# Tuning an antibody against a bacterial monooxygenase

The starting design is an antibody Fv modelled against an antibiotic biosynthesis monooxygenase from Pseudomonadota. All structures and outcomes here are model predictions, untested by experiment.

Target: MSITYVIGFQVRPQQFERFRSLLDGVLDAMRHEPMFVSATLHRAPEDPCRLMLHETWADHQDVLDVQLKRPYRTAWHEALEEVLEGPRKIEVWEPLRSDGRGAFDLVAKSPPTSEASFQHQTNASA

Starting design: VH: EVQLQQSGAELVKPGASVKISCKASGYNFTDYKTNWVKQSRGKSLEWIGYIRPSNGKTNYNQRFKGKATLTVDKSSSTAYIQLNSLTSEDSAVYYCARSDISPLGVMDYWGQGTSVTVSS VL: DIVMTQTTSSLSASLGDRVTISCRASQDVYFFLNWYQQKPDGTVKLLLYYKSRRPSGVPSRFSGSGSGTDYSLTISNLEPEDIATYYCQQNDWPPYTFGGGTKLEIK

Computed backbone of the complex, before any changes:
């Protein structure tokens, strides 16, 4: 049965680029997994170092037995204590309904520029 | 047939060092981390740290940094813990335990334990 | 550090009983909660991992559950070989801490 994980991160500011590079590497690999359904990475509008990953998988047991053990996750998991202020926060949900209309308007991948990044997010795909 | 065979009991004096071995058999040593765990008499278990044999990378419980040094010898499939500047507080049973290479791996097989007694 | 608390340090039960051993974490550890059995001779083995999963060779009379900060190990149909001390442990965030243990004795 499909399962959704909502994962919160509080990233150390000096480690943000490293955090994003490592997480993007995991996401780039995991999106090809047979049991993968979807993932969306979010940023808190008022805190660029507070992120949330919403990810859905076809099977919870596959996550525990297979996905957590994937070699491409090793560098990511080893770095967590160094890049995060504290433990991740994990919520587990069963999806009841999912709708979509295409790509989100995404925030640029690089760290925000100074005075406008959180107040003037553009509606651009990336 | 996974086995972790530890070296025998040690009786040592305060201020000395001791090195405990943990010989692995029945599995590919470099596919797993080797963890070390301390148990003082009448107390719970304390995780000391682990070492990844493939590259020698370690992760220590901060409480044991400077006290414990973890090493491996890949050619003999043996992990080691060295304990320095021993005091009576270091008297304990020390276990090695393997876990899979991921940081989220669990300690699925344990050695038999090695008793260290520090006496003046 | 994440503190793991087993408030019951010793428990007596009869053969065939169902017993429940409790463990509380100072914060949610999700599925990263494991149980270990230490026999009187000092041998330690993994009993349950990821809250409720049994390794090969562990009898089905051992089961685990929990949510939030509260976790439990249940032993149904207690057998003589179940005389041991039971430790919970979290592997969510280092250092990977253990509970104080619950010693099970059979009357």
């Amino acid at each position: 049965m499909s399962i959704t994980y909502v994962i919160g991160f509080q990233v150390r500011p000096q480690q943000f680029e490293r955090f994003r590079s490592l997480l993007d590497g995991v996401l780039d690999a995991m999106r090809h997994e047979p049991m993968f359904v979807s993932a969306t990475l979010h940023r808190a509008p008022e805190d660029p170092c507070r992120l949330m990953l919403h990810e859905t998988w076809a099977d919870h047991q596959d996550v525990l037995d297979v996905q957590l053990k994937r070699p491409y996750r090793t560098a990511w998991h080893e770095a967590l204590e160094e890049v995060l202020e504290g433990p991740r926060k994990i919520e587990v949900w069963e999806p009841l309904r999912s709708d979509g209309r295409g790509a989100f308007d995404l925030v640029a991948k690089s760290p925000p520029t100074s005075e406008a990044s959180f107040q003037h997010q553009t509606n651009a795909s990336a | 047939e996974v086995q972790l065979q530890q070296s025998g009991a040690e009786l040592v004096k305060p201020g000395a060092s001791v090195k405990i071995s943990c010989k692995a058999s029945g599995y590919n040593f470099t596919d797993y981390k080797t963890n070390w765990v301390k148990q003082s008499r009448g107390k719970s278990l304390e995780w000391i740290g682990y070492i990844r044999p493939s590259n020698g990378k370690t992760n220590y419980n901060q409480r044991f940094k400077g006290k414990a040094t973890l090493t491996v010898d890949k050619s003999s499939s043996t992990a080691y813990i060295q304990l320095n500047s021993l005091t009576s507080e270091d008297s304990a049973v020390y276990y090695c335990a393997r876990s899979d290479i991921s940081p989220l791996g669990v300690m699925d097989y344990w050695g038999q334990g090695t008793s260290v007694t520090v006496s003046s | 550090d994440i503190v793991m608390t087993q408030t019951t340090s010793s428990l007596s039960a009869s053969l065939g009983d169902r017993v429940t051993i409790s463990c509380r974490a100072s914060q949610d550890v999700y599925f990263f909660l494991n149980w270990y059995q230490q026999k009187p001779d000092g041998t330690v083995k993994l009993l349950l991992y990821y809250k409720s999963r049994r390794p090969s060779g562990v009898p089905s009379r051992f089961s685990g559950s929990g949510s939030g900060t509260d976790y439990s190990l249940t032993i149904s149909n207690l057998e003589p070989e179940d005389i041991a001390t039971y430790y919970c442990q979290q592997n969510d965030w280092p250092p990977y801490t253990f509970g104080g243990g619950t010693k099970l004795e059979i009357k």

H: and L: mark heavy- and light-chain residues, numbered sequentially along each chain; unprefixed residues belong to the target.

H:R52 and H:K57 form salt bridges with E78, while H:P103 and H:L104 rest against helical residues L68, H77 and E78. L:W93 lies where a helix gives way to a loop, and L:Y30 meets the following strand. L:F31 and L:Y50 flank L64, and L:R53 pairs with D65. Each candidate is compared with the working design, the best one up to that point.

## L:W93F

Problem: Can a smaller aromatic replace this CDR-L3 tryptophan?

Solution: Predicted affinity decreases sharply. Tryptophan spans L80, E81, L84, G86 and P87, whereas phenylalanine yields no reliable binding arrangement. A single ring probably covers too little of this broad patch.

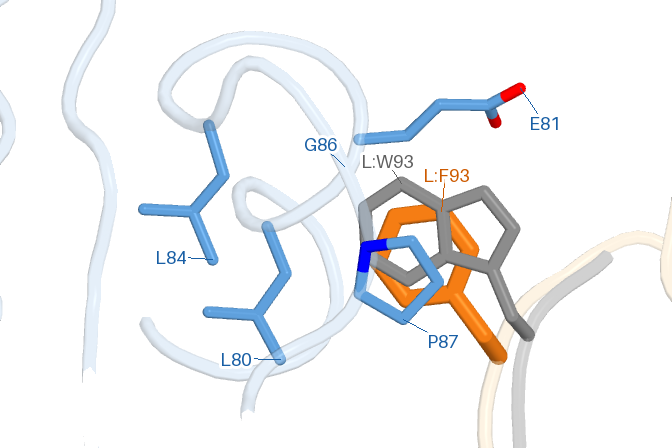
L:W93F near L80, E81, L84 and P87, with the old side chain gray, the new one orange and target residues blue. Dashes in these pictures mark polar contacts in a single prediction; the discussion ignores those that don't recur across predictions.

## L:R53Q

Problem: What happens when this CDR-L2 arginine becomes a neutral amide?

Solution: The modelled interaction gets stronger. The salt bridge to D65 disappears, but glutamine hydrogen-bonds to Q61 and leans on L64. The shorter side chain seems to fit this helix face better. The mutation joins the working design.

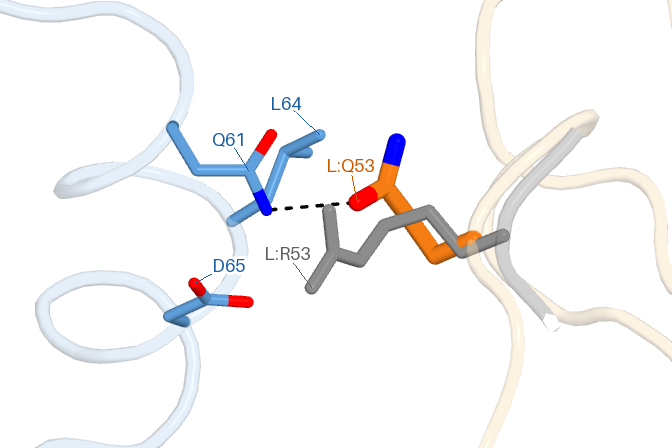
L:R53Q beside Q61, L64 and D65.

## H:I101E

Problem: Does an acid suit this CDR-H3 position?

Solution: The mutation is predicted to be neutral. Isoleucine only grazes T74; glutamate makes fuller contact but brings its negative charge near E78. The effects may cancel, and isoleucine stays.

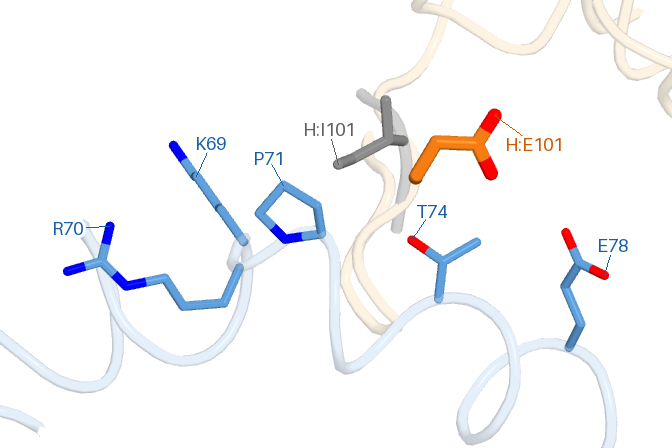
H:I101E with T74, E78 and neighboring target residues.

## L:Q27I

Problem: What does a branched hydrophobic residue do here in CDR-L1?

Solution: Predicted affinity is essentially unchanged. Isoleucine settles against P87, which glutamine merely brushes, but this peripheral contact apparently adds little. Glutamine is retained.

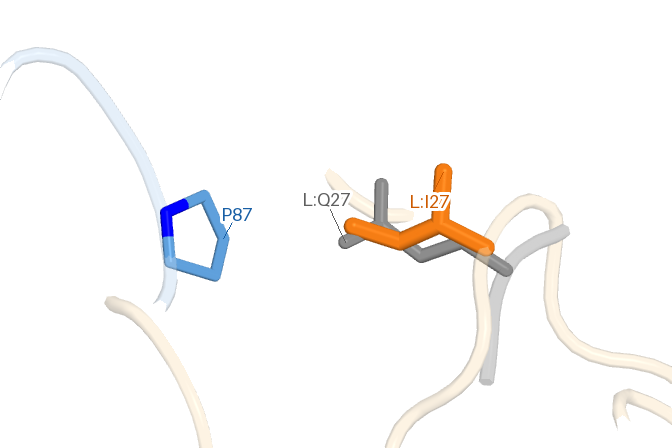
L:Q27I next to P87.

## L:F31R

Problem: Can arginine take over from this CDR-L1 phenylalanine?

Solution: The swap is expected to reduce affinity greatly. The ring sits against H60 and L64, and with arginine the model finds no convincing complex. A flexible, charged chain is probably a poor match for this partly hydrophobic surface.

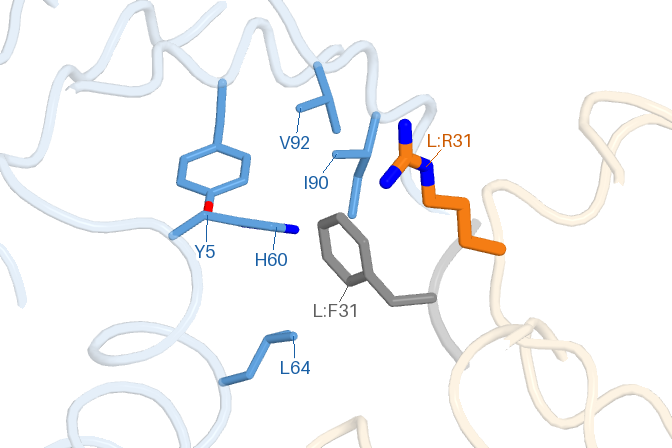
L:F31R among Y5, H60, L64, I90 and V92.

## L:D92K

Problem: How does a charge reversal in CDR-L3 fare?

Solution: It is predicted to be strongly deleterious. Aspartate has only a glancing contact with P87, yet lysine leaves the binding arrangement uncertain. That contact cannot explain the loss, though repulsion from nearby R88 might.

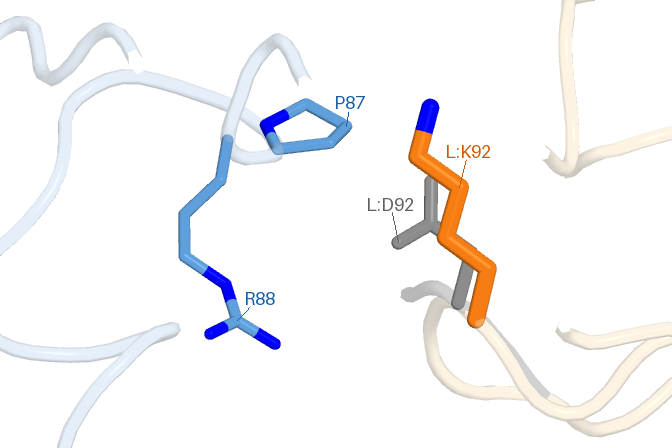
L:D92K near P87 and R88.

## H:R52E

Problem: What follows from making this CDR-H2 arginine acidic?

Solution: The modelled interaction gets much weaker. Arginine lies against E78 and forms a salt bridge with it; the glutamate candidate cannot be placed with confidence. Trading attraction for two neighboring negative charges is the likely cause.

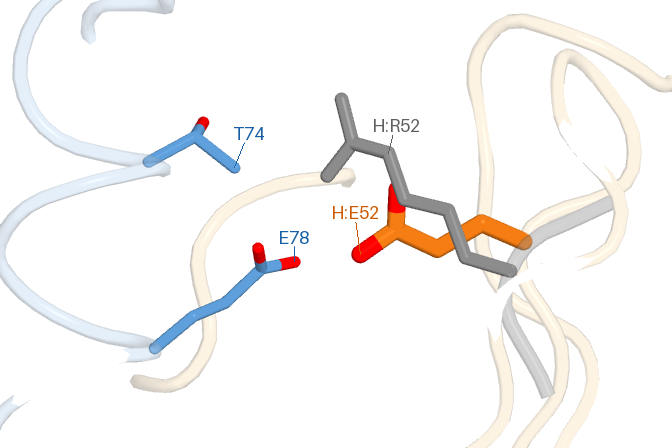
H:R52E with T74 and E78.

## L:Y50D

Problem: Can aspartate stand in for this CDR-L2 tyrosine?

Solution: The mutation is predicted to weaken binding severely. Tyrosine covers L64 and L68, and no dependable complex emerges with aspartate. A short carboxylate presumably cannot shield two leucines as a ring does.

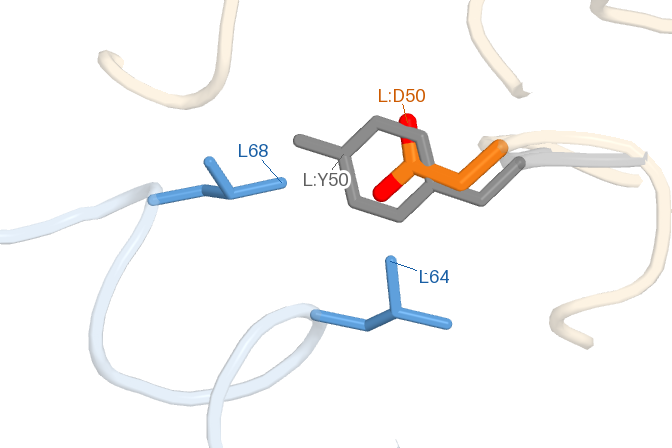
L:Y50D beside L64 and L68.

## H:Y50P

Problem: What does proline do at the start of CDR-H2?

Solution: The predicted effect is neutral. Neither residue touches the target consistently, which may explain the tolerance, although H:P103 loses its contact with H77. The working design keeps tyrosine.

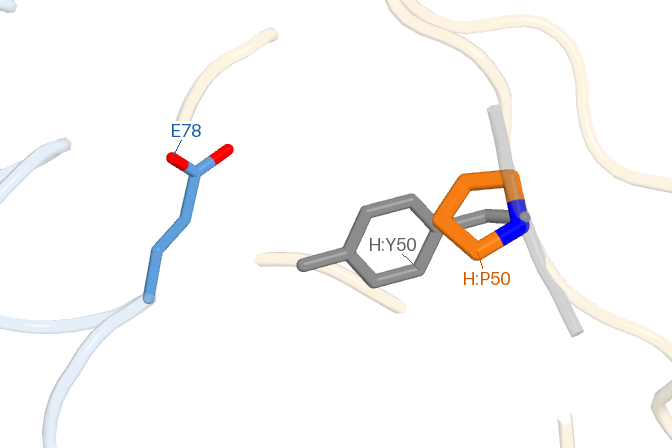
H:Y50P with target residue E78.

## L:D92V

Problem: How does valine compare with this CDR-L3 aspartate?

Solution: Predicted affinity increases. Valine, like aspartate, only skims P87, and the contact changes occur elsewhere. H:S102 gains L68 and H:L104 gains L64, while L:F31 loses L64 and L:Y50 loses L68.

A compact, uncharged residue may let the antibody settle differently without the repulsion suspected for lysine, but the local contacts do not establish this. The mutation is carried forward.

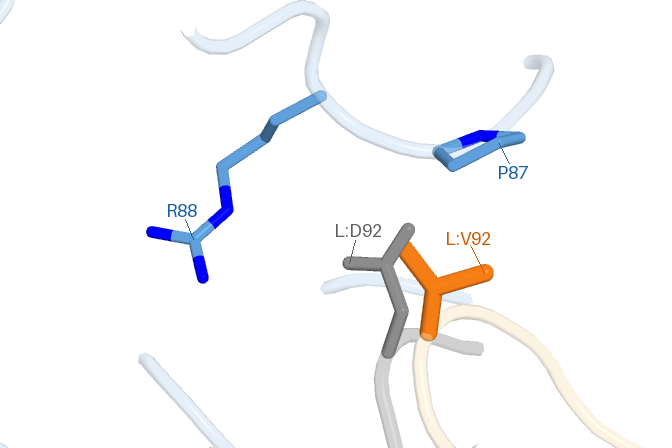
L:D92V near P87 and R88.

## L:Y30F

Problem: Does the hydroxyl of this CDR-L1 tyrosine matter?

Solution: Removing it is expected to leave affinity about the same. Both rings lie along R88, K89 and I90, suggesting that the hydroxyl contributes little. Tyrosine remains.

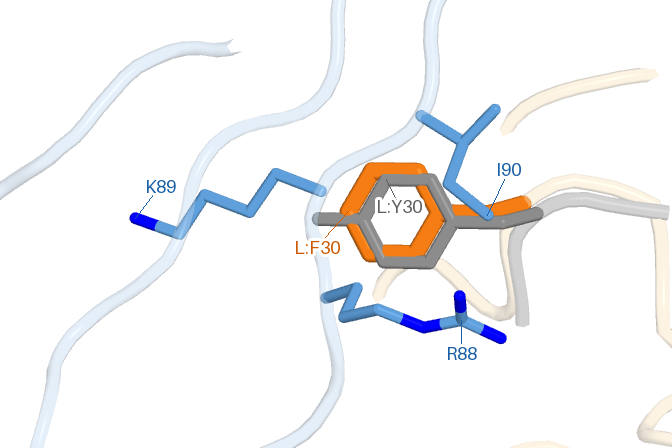
L:Y30F alongside R88, K89 and I90.

## L:Q53I + L:W93L

Problem: What happens with aliphatic residues at these CDR-L2 and CDR-L3 positions?

Solution: The pair is predicted to be highly deleterious. Previously, L:Q53 engages Q61 and L64, and L:W93 covers L80, E81 and L84 through P87; afterward, there is no trustworthy placement. Isoleucine cannot make glutamine's side-chain hydrogen bond, and leucine offers less surface than tryptophan. The L:W93F result casts suspicion on the tryptophan's removal, but this candidate cannot separate the two mutations.

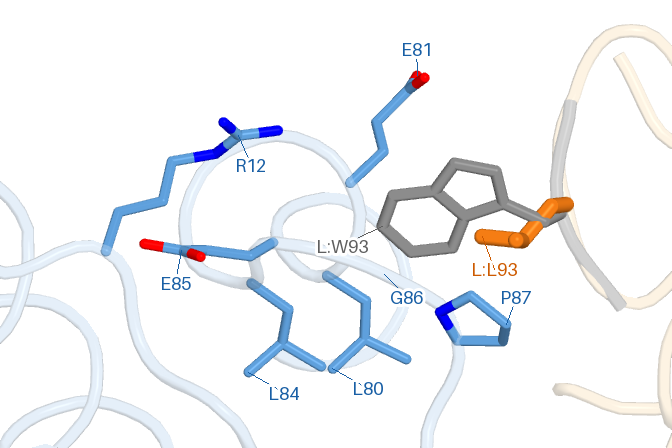
L:W93L near L80, E81, L84 and P87, with the variant overlaid on the earlier design's pose.

## L:Y30Q + L:F31Y

Problem: How do two more polar residues fare side by side in CDR-L1?

Solution: Together they are expected to reduce affinity. Glutamine hydrogen-bonds to the backbone of R88 and I90, but of the ring's packing against R88, K89 and I90, only K89 remains. L:F31, which by now rests on the target's V92, becomes a tyrosine with no lasting contact. The hydrogen bonds apparently fail to repay the lost packing, though neither mutation is isolated. Both are dropped.

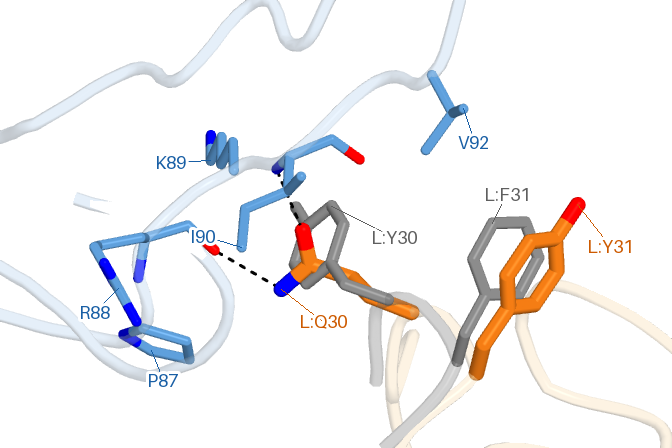
L:Y30Q + L:F31Y with R88, K89, I90 and V92.

## L:F31W

Problem: What does a larger aromatic do at this CDR-L1 position?

Solution: The modelled interaction holds roughly steady. Tryptophan preserves the contact with the target's V92, while L:W93 loses L80. There seems to be room for a larger ring but no net reward, so phenylalanine stays.

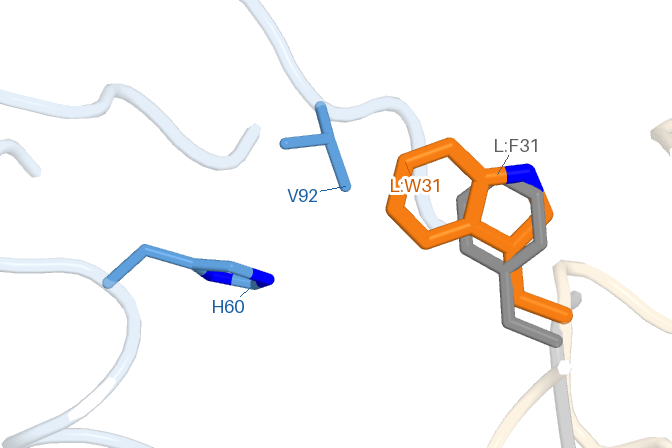
L:F31W near H60 and V92.

## H:S54K + H:V106A

Problem: What comes of combining lysine in CDR-H2 with alanine in CDR-H3?

Solution: The combination is predicted to strengthen binding. Neither position contacts the target steadily before or after, and H:P103 loses a contact with L68, so the contacts do not explain the gain. Long-range attraction to the acidic helix or altered loop shape might contribute, but neither mutation can be credited alone. Both enter the working design.

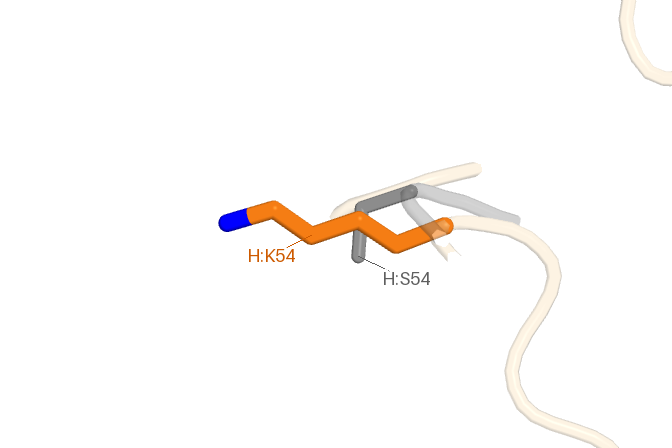
H:S54K, with no target residue close enough to be drawn.

## The final design

The best design combines L:R53Q + L:D92V + H:S54K + H:V106A. Its predicted binding is much stronger than the starting design's, and its interface is modelled with confidence.

Final design: VH: EVQLQQSGAELVKPGASVKISCKASGYNFTDYKTNWVKQSRGKSLEWIGYIRPKNGKTNYNQRFKGKATLTVDKSSSTAYIQLNSLTSEDSAVYYCARSDISPLGAMDYWGQGTSVTVSS VL: DIVMTQTTSSLSASLGDRVTISCRASQDVYFFLNWYQQKPDGTVKLLLYYKSQRPSGVPSRFSGSGSGTDYSLTISNLEPEDIATYYCQQNVWPPYTFGGGTKLEIK

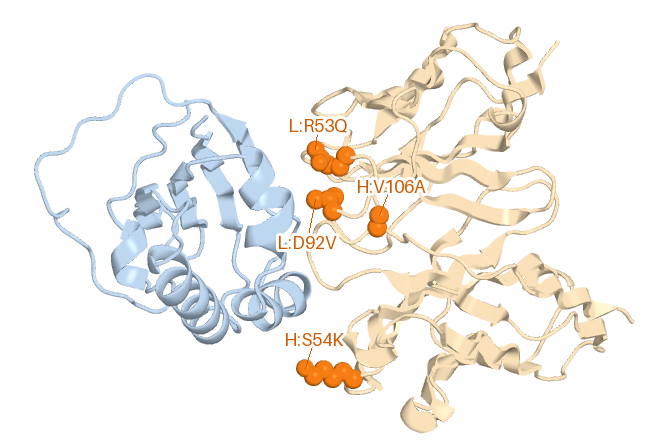
The final complex, with the target pale blue, the binder pale orange and side chains that differ from the start as orange spheres.

## What this target wants from a binder

The predictions favor broad hydrophobic coverage, above all tryptophan at L:93 across L80, E81 and L84 through P87. They also favor tyrosine or phenylalanine at L:30 along K89 and I90, phenylalanine or tryptophan at L:31 against the target's V92, and tyrosine at L:50 on L64. H:L104 covers L64 and L68 in the final model.

The acidic helix is matched by positive charges and hydrogen-bond donors. H:R52 pairs with E78 and H:K57 now pairs with E82, despite lying near R18, while H:N59 and L:Y96 hydrogen-bond to E81. Elsewhere, the model prefers uncharged residues: glutamine at L:53, facing Q61, and valine at L:92, against P87. It also favors H:K54 and H:A106 as a pair, for unclear reasons.

The predictions argue against shrinking L:W93, putting arginine at L:31 or lysine at L:92, placing an acid at H:52 or L:50, and making L:30 and L:31 more polar together.